Binder substitutions at the surface of calmodulin-like protein 4

The target is calmodulin-like protein 4: MAKFLSGTQINEFKECFSLYDKKRKGKIEAKDLITVMRCLGTSPTFSEIDRHLQVHKIDKKGELDFSTFLTMMHRQIQQEDPKAEILEAMRMTDKQKKGYILASELRAKLTKLGEKLTEKEVDDLFRETNVKSNGKVHYEEFTRMVTLPPVDY

The starting design is an 86-residue helical minibinder: MSPKMALIMVEQFGALALSMAEEAEKTGGDEDALALIEQLLRLARILKREFKDASPSVRRRIRRFERFLEELEAKVEAQYARRRRQ

Here is the predicted structure of the unmutated complex.
């Protein structure tokens, strides 16, 4: 997780910001904020944009300078977490609130759908995530195991 | 997360999205299917950023996941619109 933005990142952000600073006064319109942030590789929702503007007390018809934009970008990058997004997606599919699926069901899906995994590849996955072949796969534990930093060290 | 594990998650979520869209076609629940698809589109975009420097094969699979979800979203939206008109 980047604690601070790098000089290279700041330069990239400045270049994109400048494309939307049409009057060259060092500001962009709030209505363009979502587009600039998405262009630079973040994925804000409209609700998240509204919160950024609210926190900095910027009206939807207002403007923001580059310094404020950098603060918003830094915050957006820090809050976009693949682990959290995976967990939310899992919760949305578990309508019965079981919190798990059977390992046999997971194996069947992984070997039959999309770009199919071999049985050996599924065995390796289950070993890496501590899934017993005849057991239950608990979503929160599975997601945590899958999103850990590199496992070998 | 490793590229291999990311691809496994992409395949799993693609299958779940398809299953939910098929259930919506039969029994309703289009709004629930659309909500999941939109969440997964957000995830796909985050994965594109996280793996922007990965191999062409990995990047291609993530893009295919995104396109699949966009097509599925359009299908479910059209279905929802037809039911509201009837």
């Amino acid at each position: 997780m980047a604690k601070f933005l790098s000089g290279t990142q700041i330069n990239e952000f400045k270049e994109c910001f400048s494309l939307y600073d049409k009057k060259r006064k060092g500001k962009i319109e709030a209505k363009d904020l979502i587009t600039v942030m998405r262009c630079l590789g973040t994925s804000p929702t409209f609700s998240e944009i509204d919160r950024h503007l609210q926190v900095h007390k910027i009206d939807k018809k207002g403007e923001l300078d580059f310094s404020t934009f950098l603060t918003m970008m830094h915050r957006q990058i820090q809050q976009e977490d693949p682990k959290a997004e995976i967990l939310e997606a899992m919760r949305m599919t578990d309508k019965q609130k079981k919190g798990y699926i059977l390992a046999s069901e997971l194996r069947a899906k992984l070997t039959k759908l999309g770009e199919k995994l071999t049985e050996k590849e599924v065995d390796d996955l289950f070993r890496e995530t501590n899934v017993k072949s005849n057991g239950k796969v608990h979503y929160e534990e599975f997601t945590r195991m899958v999103t850990l930093p590199p496992v070998d060290y | 997360m490793s590229p291999k594990m990311a691809l496994i998650m992409v395949e799993q979520f693609g299958a779940l999205a398809l299953s939910m869209a098929e259930e919506a076609e039969k029994t309703g629940g289009d709004e629930d299917a659309l909500a999941l698809i939109e969440q997964l589109l957000r995830l796909a975009r985050i994965l594109k950023r996280e793996f922007k420097d990965a191999s062409p094969s990995v990047r291609r699979r993530i893009r295919r996941f995104e396109r699949f979800l966009e097509e599925l979203e359009a299908k479910v939206e059209a279905q929802y619109a037809r039911r509201r008109r009837q």

The site combines hydrophobic surface with charged neighbours. The binder's first helix lies against target residues including I86, M90, L106, L125 and V146, and passes target E115. Its second helix covers target A89, M92 and T93 and reaches an acidic patch formed by target E48, E80 and E85. All structures and changes in binding described here are computed, and none has been checked by measurement. Each trial alters the running best, which at first is the starting design.

Trial 1. M1S shortens the binder's first residue, a loop methionine that rests on target V146 and T147. The variant is predicted to bind worse and is set aside. It has no reliable bound structure, but serine is probably too small and polar to cover the surface that methionine does.

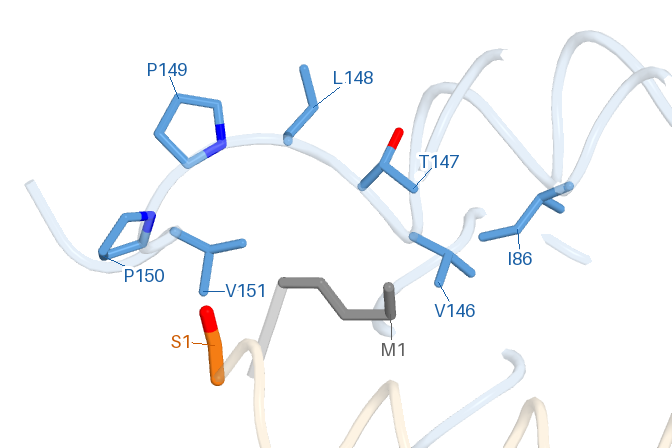
M1S, laid onto the earlier design's pose, with the old side chain in gray, the new one in orange and target residues including V146 and T147 in blue. The close-ups each come from a single predicted structure, whose polar contacts are dashed; a bond that most other predictions lack is treated as absent in the text.

Trial 2. L43F puts an aromatic ring in helix 2, where leucine touches target I86. This is a poorer predicted binder, so leucine stays. The ring's contacts are uncertain, though a plausible reading is that the space beside target I86 suits a smaller, aliphatic side chain.

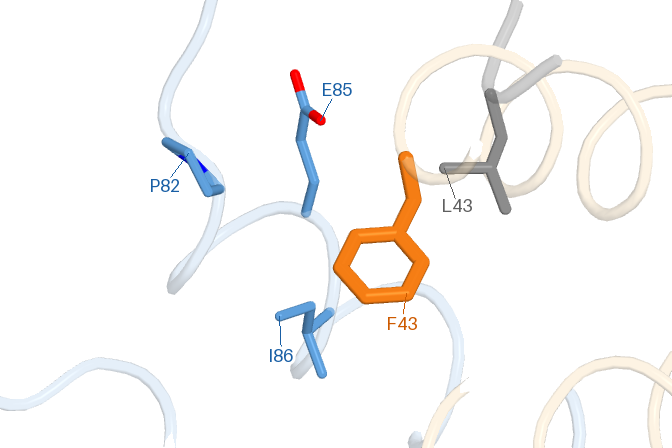
L43F beside target P82, E85 and I86.

Trial 3. G14K/Q39N changes a helix 1 glycine with no steady target contact and a helix 2 glutamine that hydrogen-bonds to target E85 and lies against E88, A89 and M92. The pair comes out ahead in the prediction and becomes the running best. Binder K14 forms a salt bridge with target E115, while binder N39 keeps the bond to target E85, adds one to the A89 backbone and leaves E88. Binder S19 also gains a hydrogen bond to target K109. The new charge pairing may help, but this trial alone cannot divide the credit.

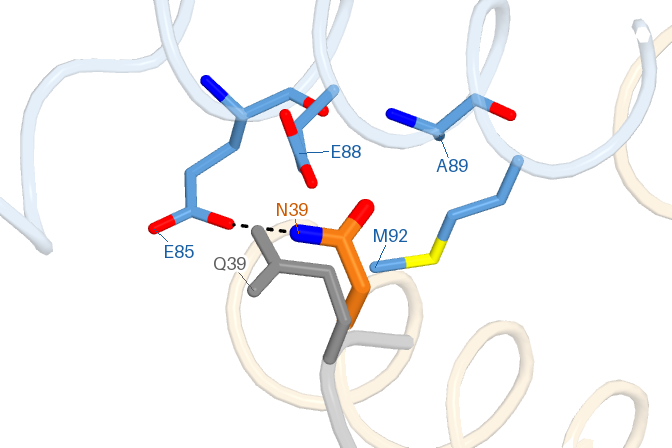
Q39N among target E85, E88, A89 and M92.

Trial 4. I8Q/M9L alters neighbours in helix 1: I8 sits against target L125, E128 and T129, and M9 against target I86 and F142. The variant is predicted to bind far more weakly and is dropped. No dependable pose emerges. Glutamine may bring a polar amide onto largely hydrophobic surface, and branched leucine may fit less well than flexible methionine; either or both could be responsible.

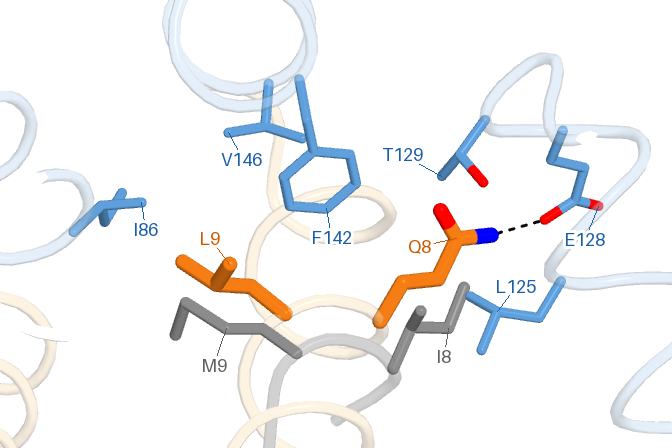
I8Q/M9L with target I86, L125, E128, T129, F142 and V146.

Trial 5. I46L/R64K makes conservative changes to a helix 2 isoleucine touching target E80 and P82 and a helix 3 arginine paired with target E115. Together they are expected to hurt, and neither is kept. The binder cannot be placed with confidence, so contacts offer no explanation. Since hydrophobic character and charge are preserved, side-chain shape may matter at one or both positions.

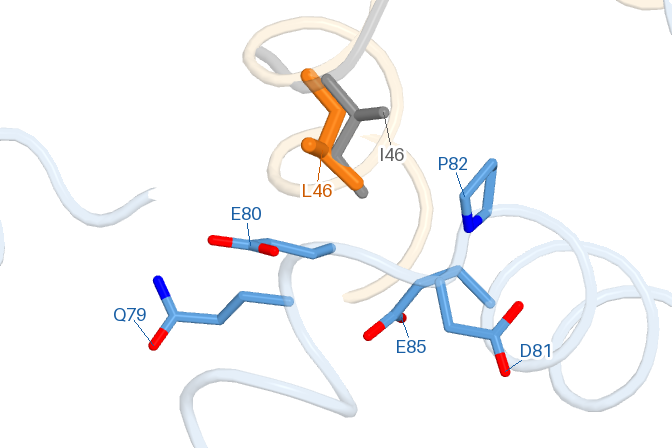
I46L near target E80, P82 and E85.

Trial 6. L16R introduces a positive charge in helix 1, where leucine lies against target T93 and K109. The result is a much poorer predicted binder, and the running best stands. Its bound geometry is unresolved. Leucine can nestle against the hydrocarbon stem of a lysine, whereas arginine would probably crowd this spot and bring like charge close to target K109.

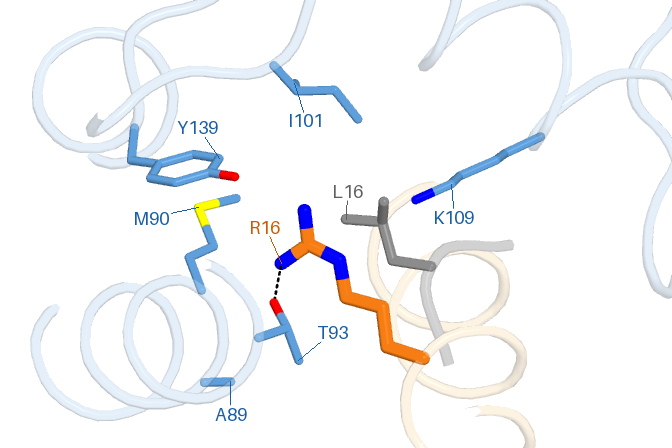
L16R with target residues including M90, T93, I101 and K109.

Trial 7. K14Y/R64N replaces basic residues in helices 1 and 3, both of which form salt bridges with target E115. The variant comes out far behind in the prediction and is discarded. There is no trustworthy pose to inspect, but neither tyrosine nor asparagine can balance a glutamate's charge. Lost attraction to target E115 is a likely cause, with each substitution's share unknown.

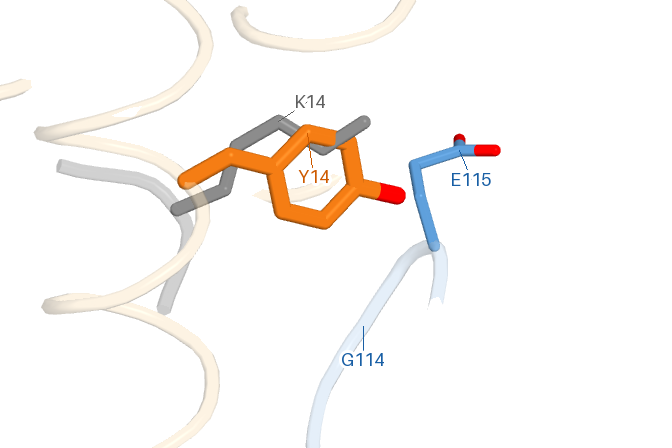
K14Y, laid onto the earlier design's pose, beside target G114 and E115.

Trial 8. L43V/I46R changes adjacent turns of helix 2, where L43 contacts target P82, E85 and I86, and I46 contacts target E80 and P82. This design is predicted to bind much worse, so both original residues remain. The new contacts cannot be assigned. Valine may fall short of target I86, and arginine, despite the acidic residues nearby, may be a poor cover for the nonpolar ring of target P82.

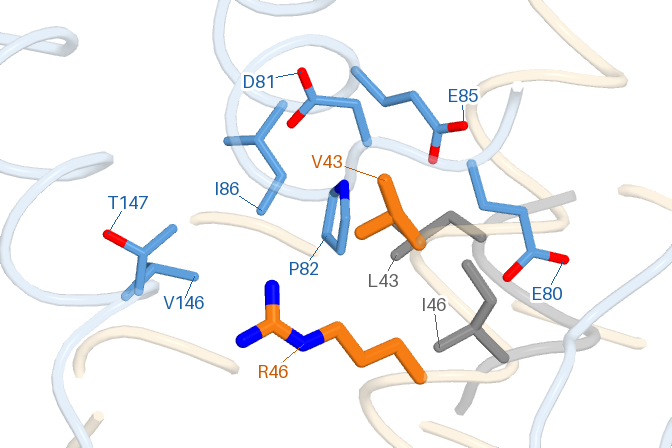
L43V/I46R with target residues including E80, P82, E85 and I86.

Trial 9. L36A/L43D replaces helix 2 leucines, the first lying on target A89, M92 and T93, the second on target P82, E85 and I86. The pair is expected to hurt greatly and is not carried forward. No convincing complex is obtained. Alanine presumably gives up hydrophobic contact, while aspartate would put negative charge beside target E85 and I86, but the effects cannot be separated.

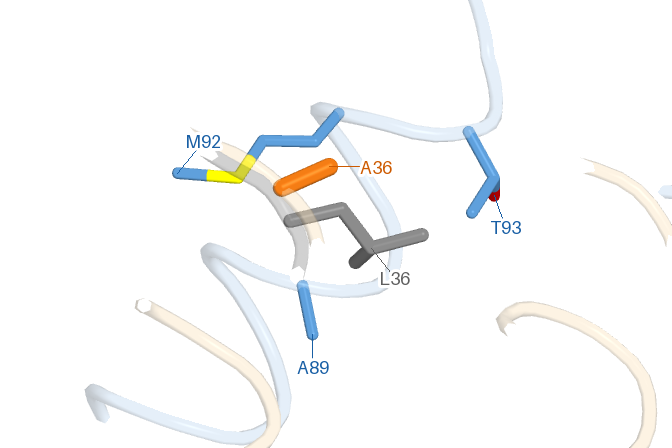
L36A, laid onto the earlier design's pose, against target A89, M92 and T93.

Trial 10. N39Q restores glutamine in helix 2, where asparagine hydrogen-bonds to target E85 and the A89 backbone and touches A89 and M92. The variant is predicted to bind more tightly and becomes the running best. Binder Q39 bonds to both the side chain and backbone of target E85 and again reaches E88, so its extra length appears useful. The design now differs from the start only by G14K, which shows that this lysine is itself expected to help.

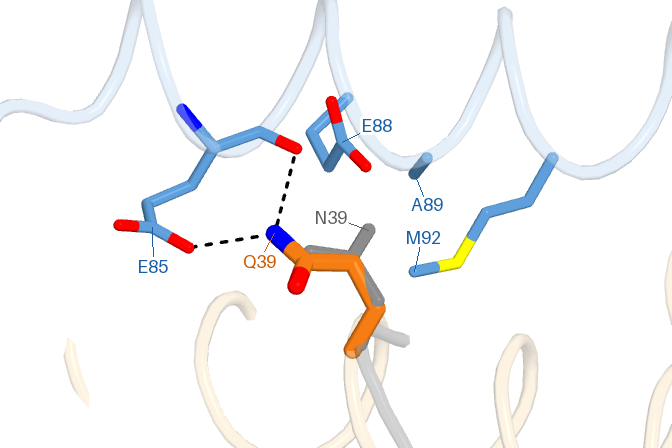
N39Q among target E85, E88, A89 and M92.

Trial 11. E22K/R49L reverses the charge of a helix 1 glutamate that grazes target L113, and replaces a helix 2 arginine that bonds to the target G41 backbone and pairs with E80. This is a poorer predicted binder, and it is set aside. Binder K22 settles against target L113, while binder L49 makes no lasting contact. An exposed leucine or the charge reversal could carry the cost, and the contacts do not settle which.

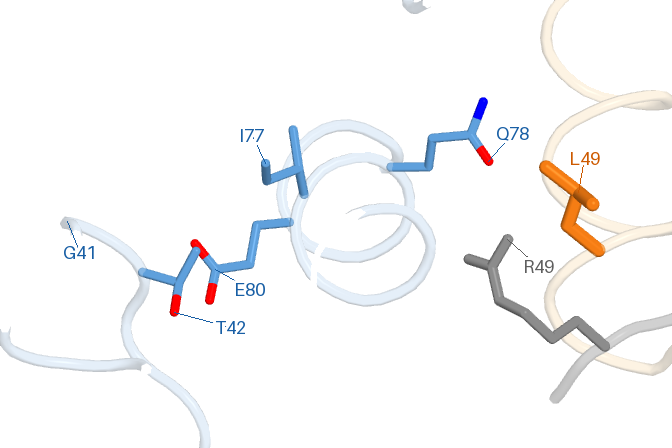
R49L near target G41, T42 and E80.

Trial 12. F13Y/R42E adds a hydroxyl to the helix 1 ring that sits on target I86, A89 and M90, and reverses the charge of a helix 2 arginine that bonds to target S43 and pairs with E85. The variant is predicted to bind far more weakly, leaving the running best unchanged. Its placement on the target is uncertain. Burying a hydroxyl among nonpolar side chains could be costly, as could pointing a glutamate at the acidic patch.

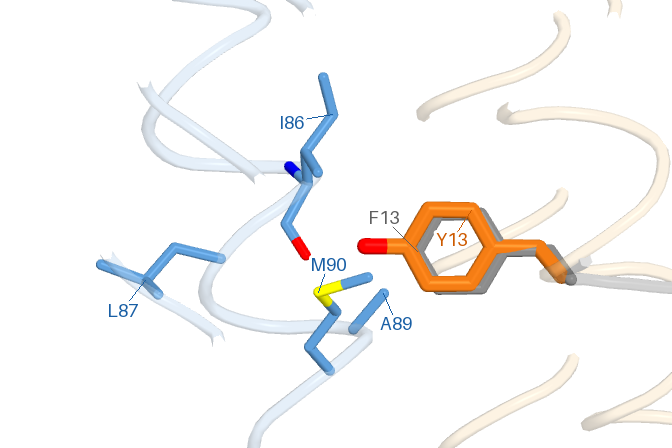
F13Y, laid onto the earlier design's pose, with target I86, L87, A89 and M90.

Trial 13. Q12I/R42K changes a helix 1 glutamine lying against target L110 and F142, along with the arginine that engages target S43 and E85. The result is a better predicted binder and takes over as the running best. Binder I12 contacts target L125 and F142, while binder K42 runs past target S43, T45 and E80 and forms salt bridges with E48 and E85. Isoleucine plausibly suits its hydrophobic surroundings and lysine its acidic ones, though neither is tested alone.

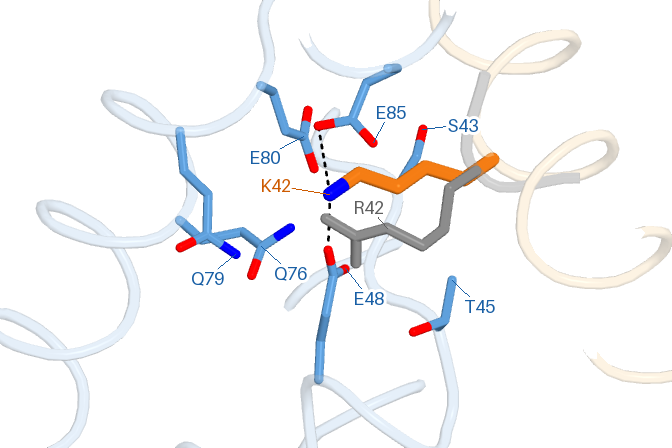
R42K with target residues including S43, T45, E48, E80 and E85.

Trial 14. E11R/K42R replaces a helix 1 glutamate that only brushes target L110, E115 and L117, and returns arginine to the position where lysine pairs with target E48 and E85. Predicted binding is about the same, so the running best is retained. Binder R11 gains a salt bridge with target E115, while binder R42 pairs with target E85 but not E48. A gain and a loss may cancel, or both changes may matter little.

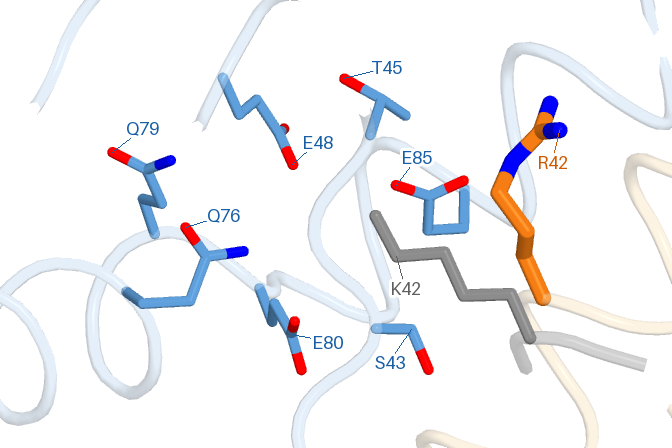
K42R with target residues including S43, T45, E48, E80 and E85.

Trial 15. L43I moves the branch point of the helix 2 side chain that touches target I86. The variant comes out level in the prediction, and leucine is kept. Isoleucine holds the contact with target I86 and also meets E85. Taken with L43F, this suggests that the position accepts a change of shape at leucine's size more readily than added bulk.

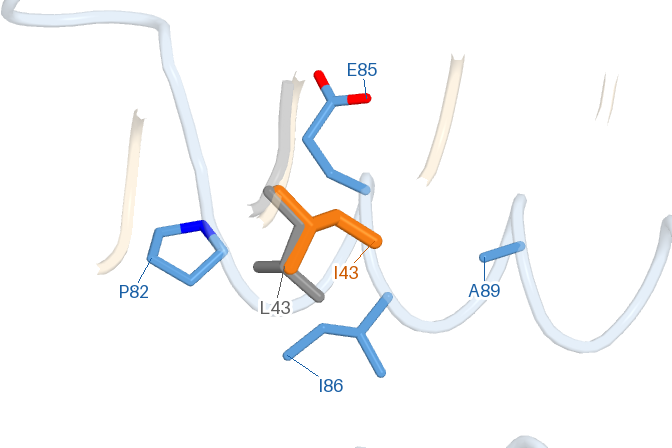
L43I beside target P82, E85, I86 and A89.

Trial 16. R49T puts a short polar residue in place of the helix 2 arginine that reaches the target G41 backbone and E80. It is expected to make little difference and is not adopted. Threonine only skims target G41, and the salt bridge is gone. That pairing therefore seems dispensable, perhaps because it is exposed to water, and its loss alone is unlikely to explain trial 11.

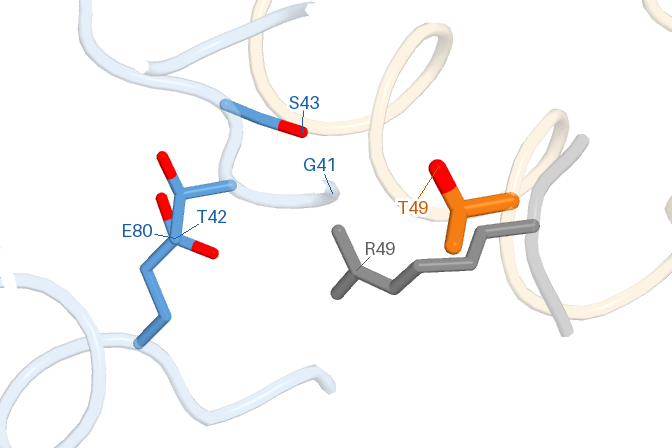
R49T near target G41, T42, S43 and E80.

Trial 17. K4Y/E11R alters helix 1 at a lysine paired with target E128 and at the glutamate lightly touching target L110, E115 and L117. The design is predicted to bind about as well as the running best, which stays. Binder Y4 lies against target E128 without a salt bridge, and binder R11 forms one with target E115. As in trial 14, a new charge pairing comes with a loss elsewhere, so the effects may offset or may simply be small.

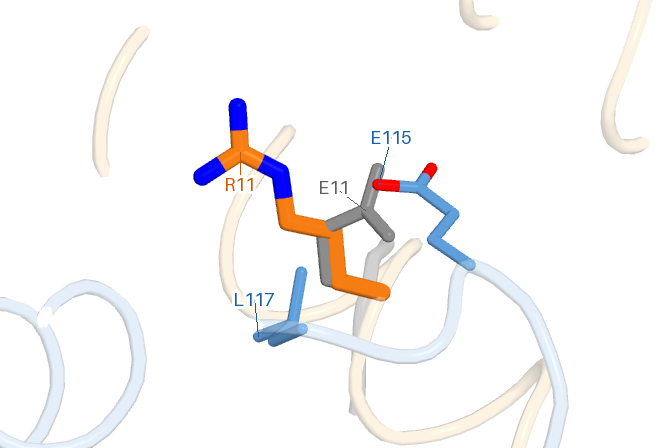
E11R beside target E115 and L117.

Trial 18. M9Y/A15S enlarges the helix 1 methionine that contacts target I86, F142 and V146, and adds a hydroxyl to the alanine facing target K109 and L110. The pair falls far behind in the prediction and is dropped. Yet binder Y9 keeps those neighbours and adds target M90, while binder S15 keeps its own and bonds to the target L113 backbone. These contacts do not explain the result. Buried hydroxyls or crowding might, since binder M5 and I8 lose touch with target E128 and T129, respectively.

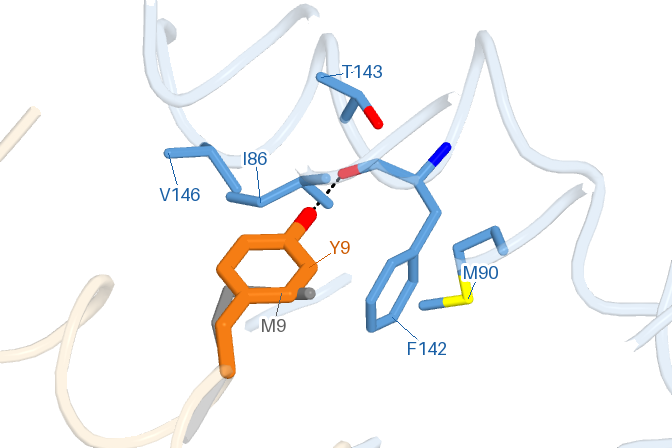
M9Y among target I86, M90, F142, T143 and V146.

The best design overall is that of trial 13, which carries Q12I/G14K/R42K relative to the start. It is predicted to bind far better than the starting design, and its interface is modelled with confidence.

Its sequence is: MSPKMALIMVEIFKALALSMAEEAEKTGGDEDALALIEQLLKLARILKREFKDASPSVRRRIRRFERFLEELEAKVEAQYARRRRQ

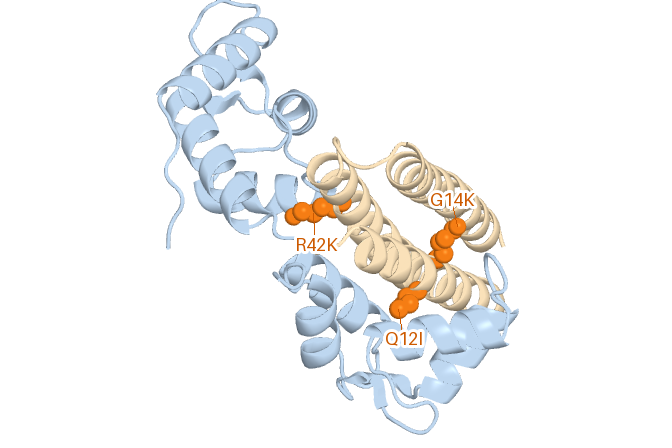
The whole final complex, with the target in pale blue, the binder in pale orange and the side chains that differ from the start as orange spheres.

The predictions favor a binder that covers this target's hydrophobic surface with well-fitted nonpolar side chains. On the binder these are M1, then M5, I8, M9, I12, F13 and L16 in helix 1, and L36, L43 and I46 in helix 2. Single substitutions support methionine over serine at 1, leucine over arginine at 16, and leucine or isoleucine over phenylalanine at 43. The case for the others rests on modelled contacts or paired substitutions.

Around that face, the predictions favor lysine at binder position 14 for target E115, a positive residue at 42 for the acidic patch around target E85, and glutamine over asparagine at 39 to reach the same glutamate. Binder position 49 can give up its salt bridge with little predicted change. The changes to avoid are polar, charged or oversized side chains on the hydrophobic face and, on the evidence of paired substitutions, an acidic residue at 42 or removal of the positive charges facing target E115.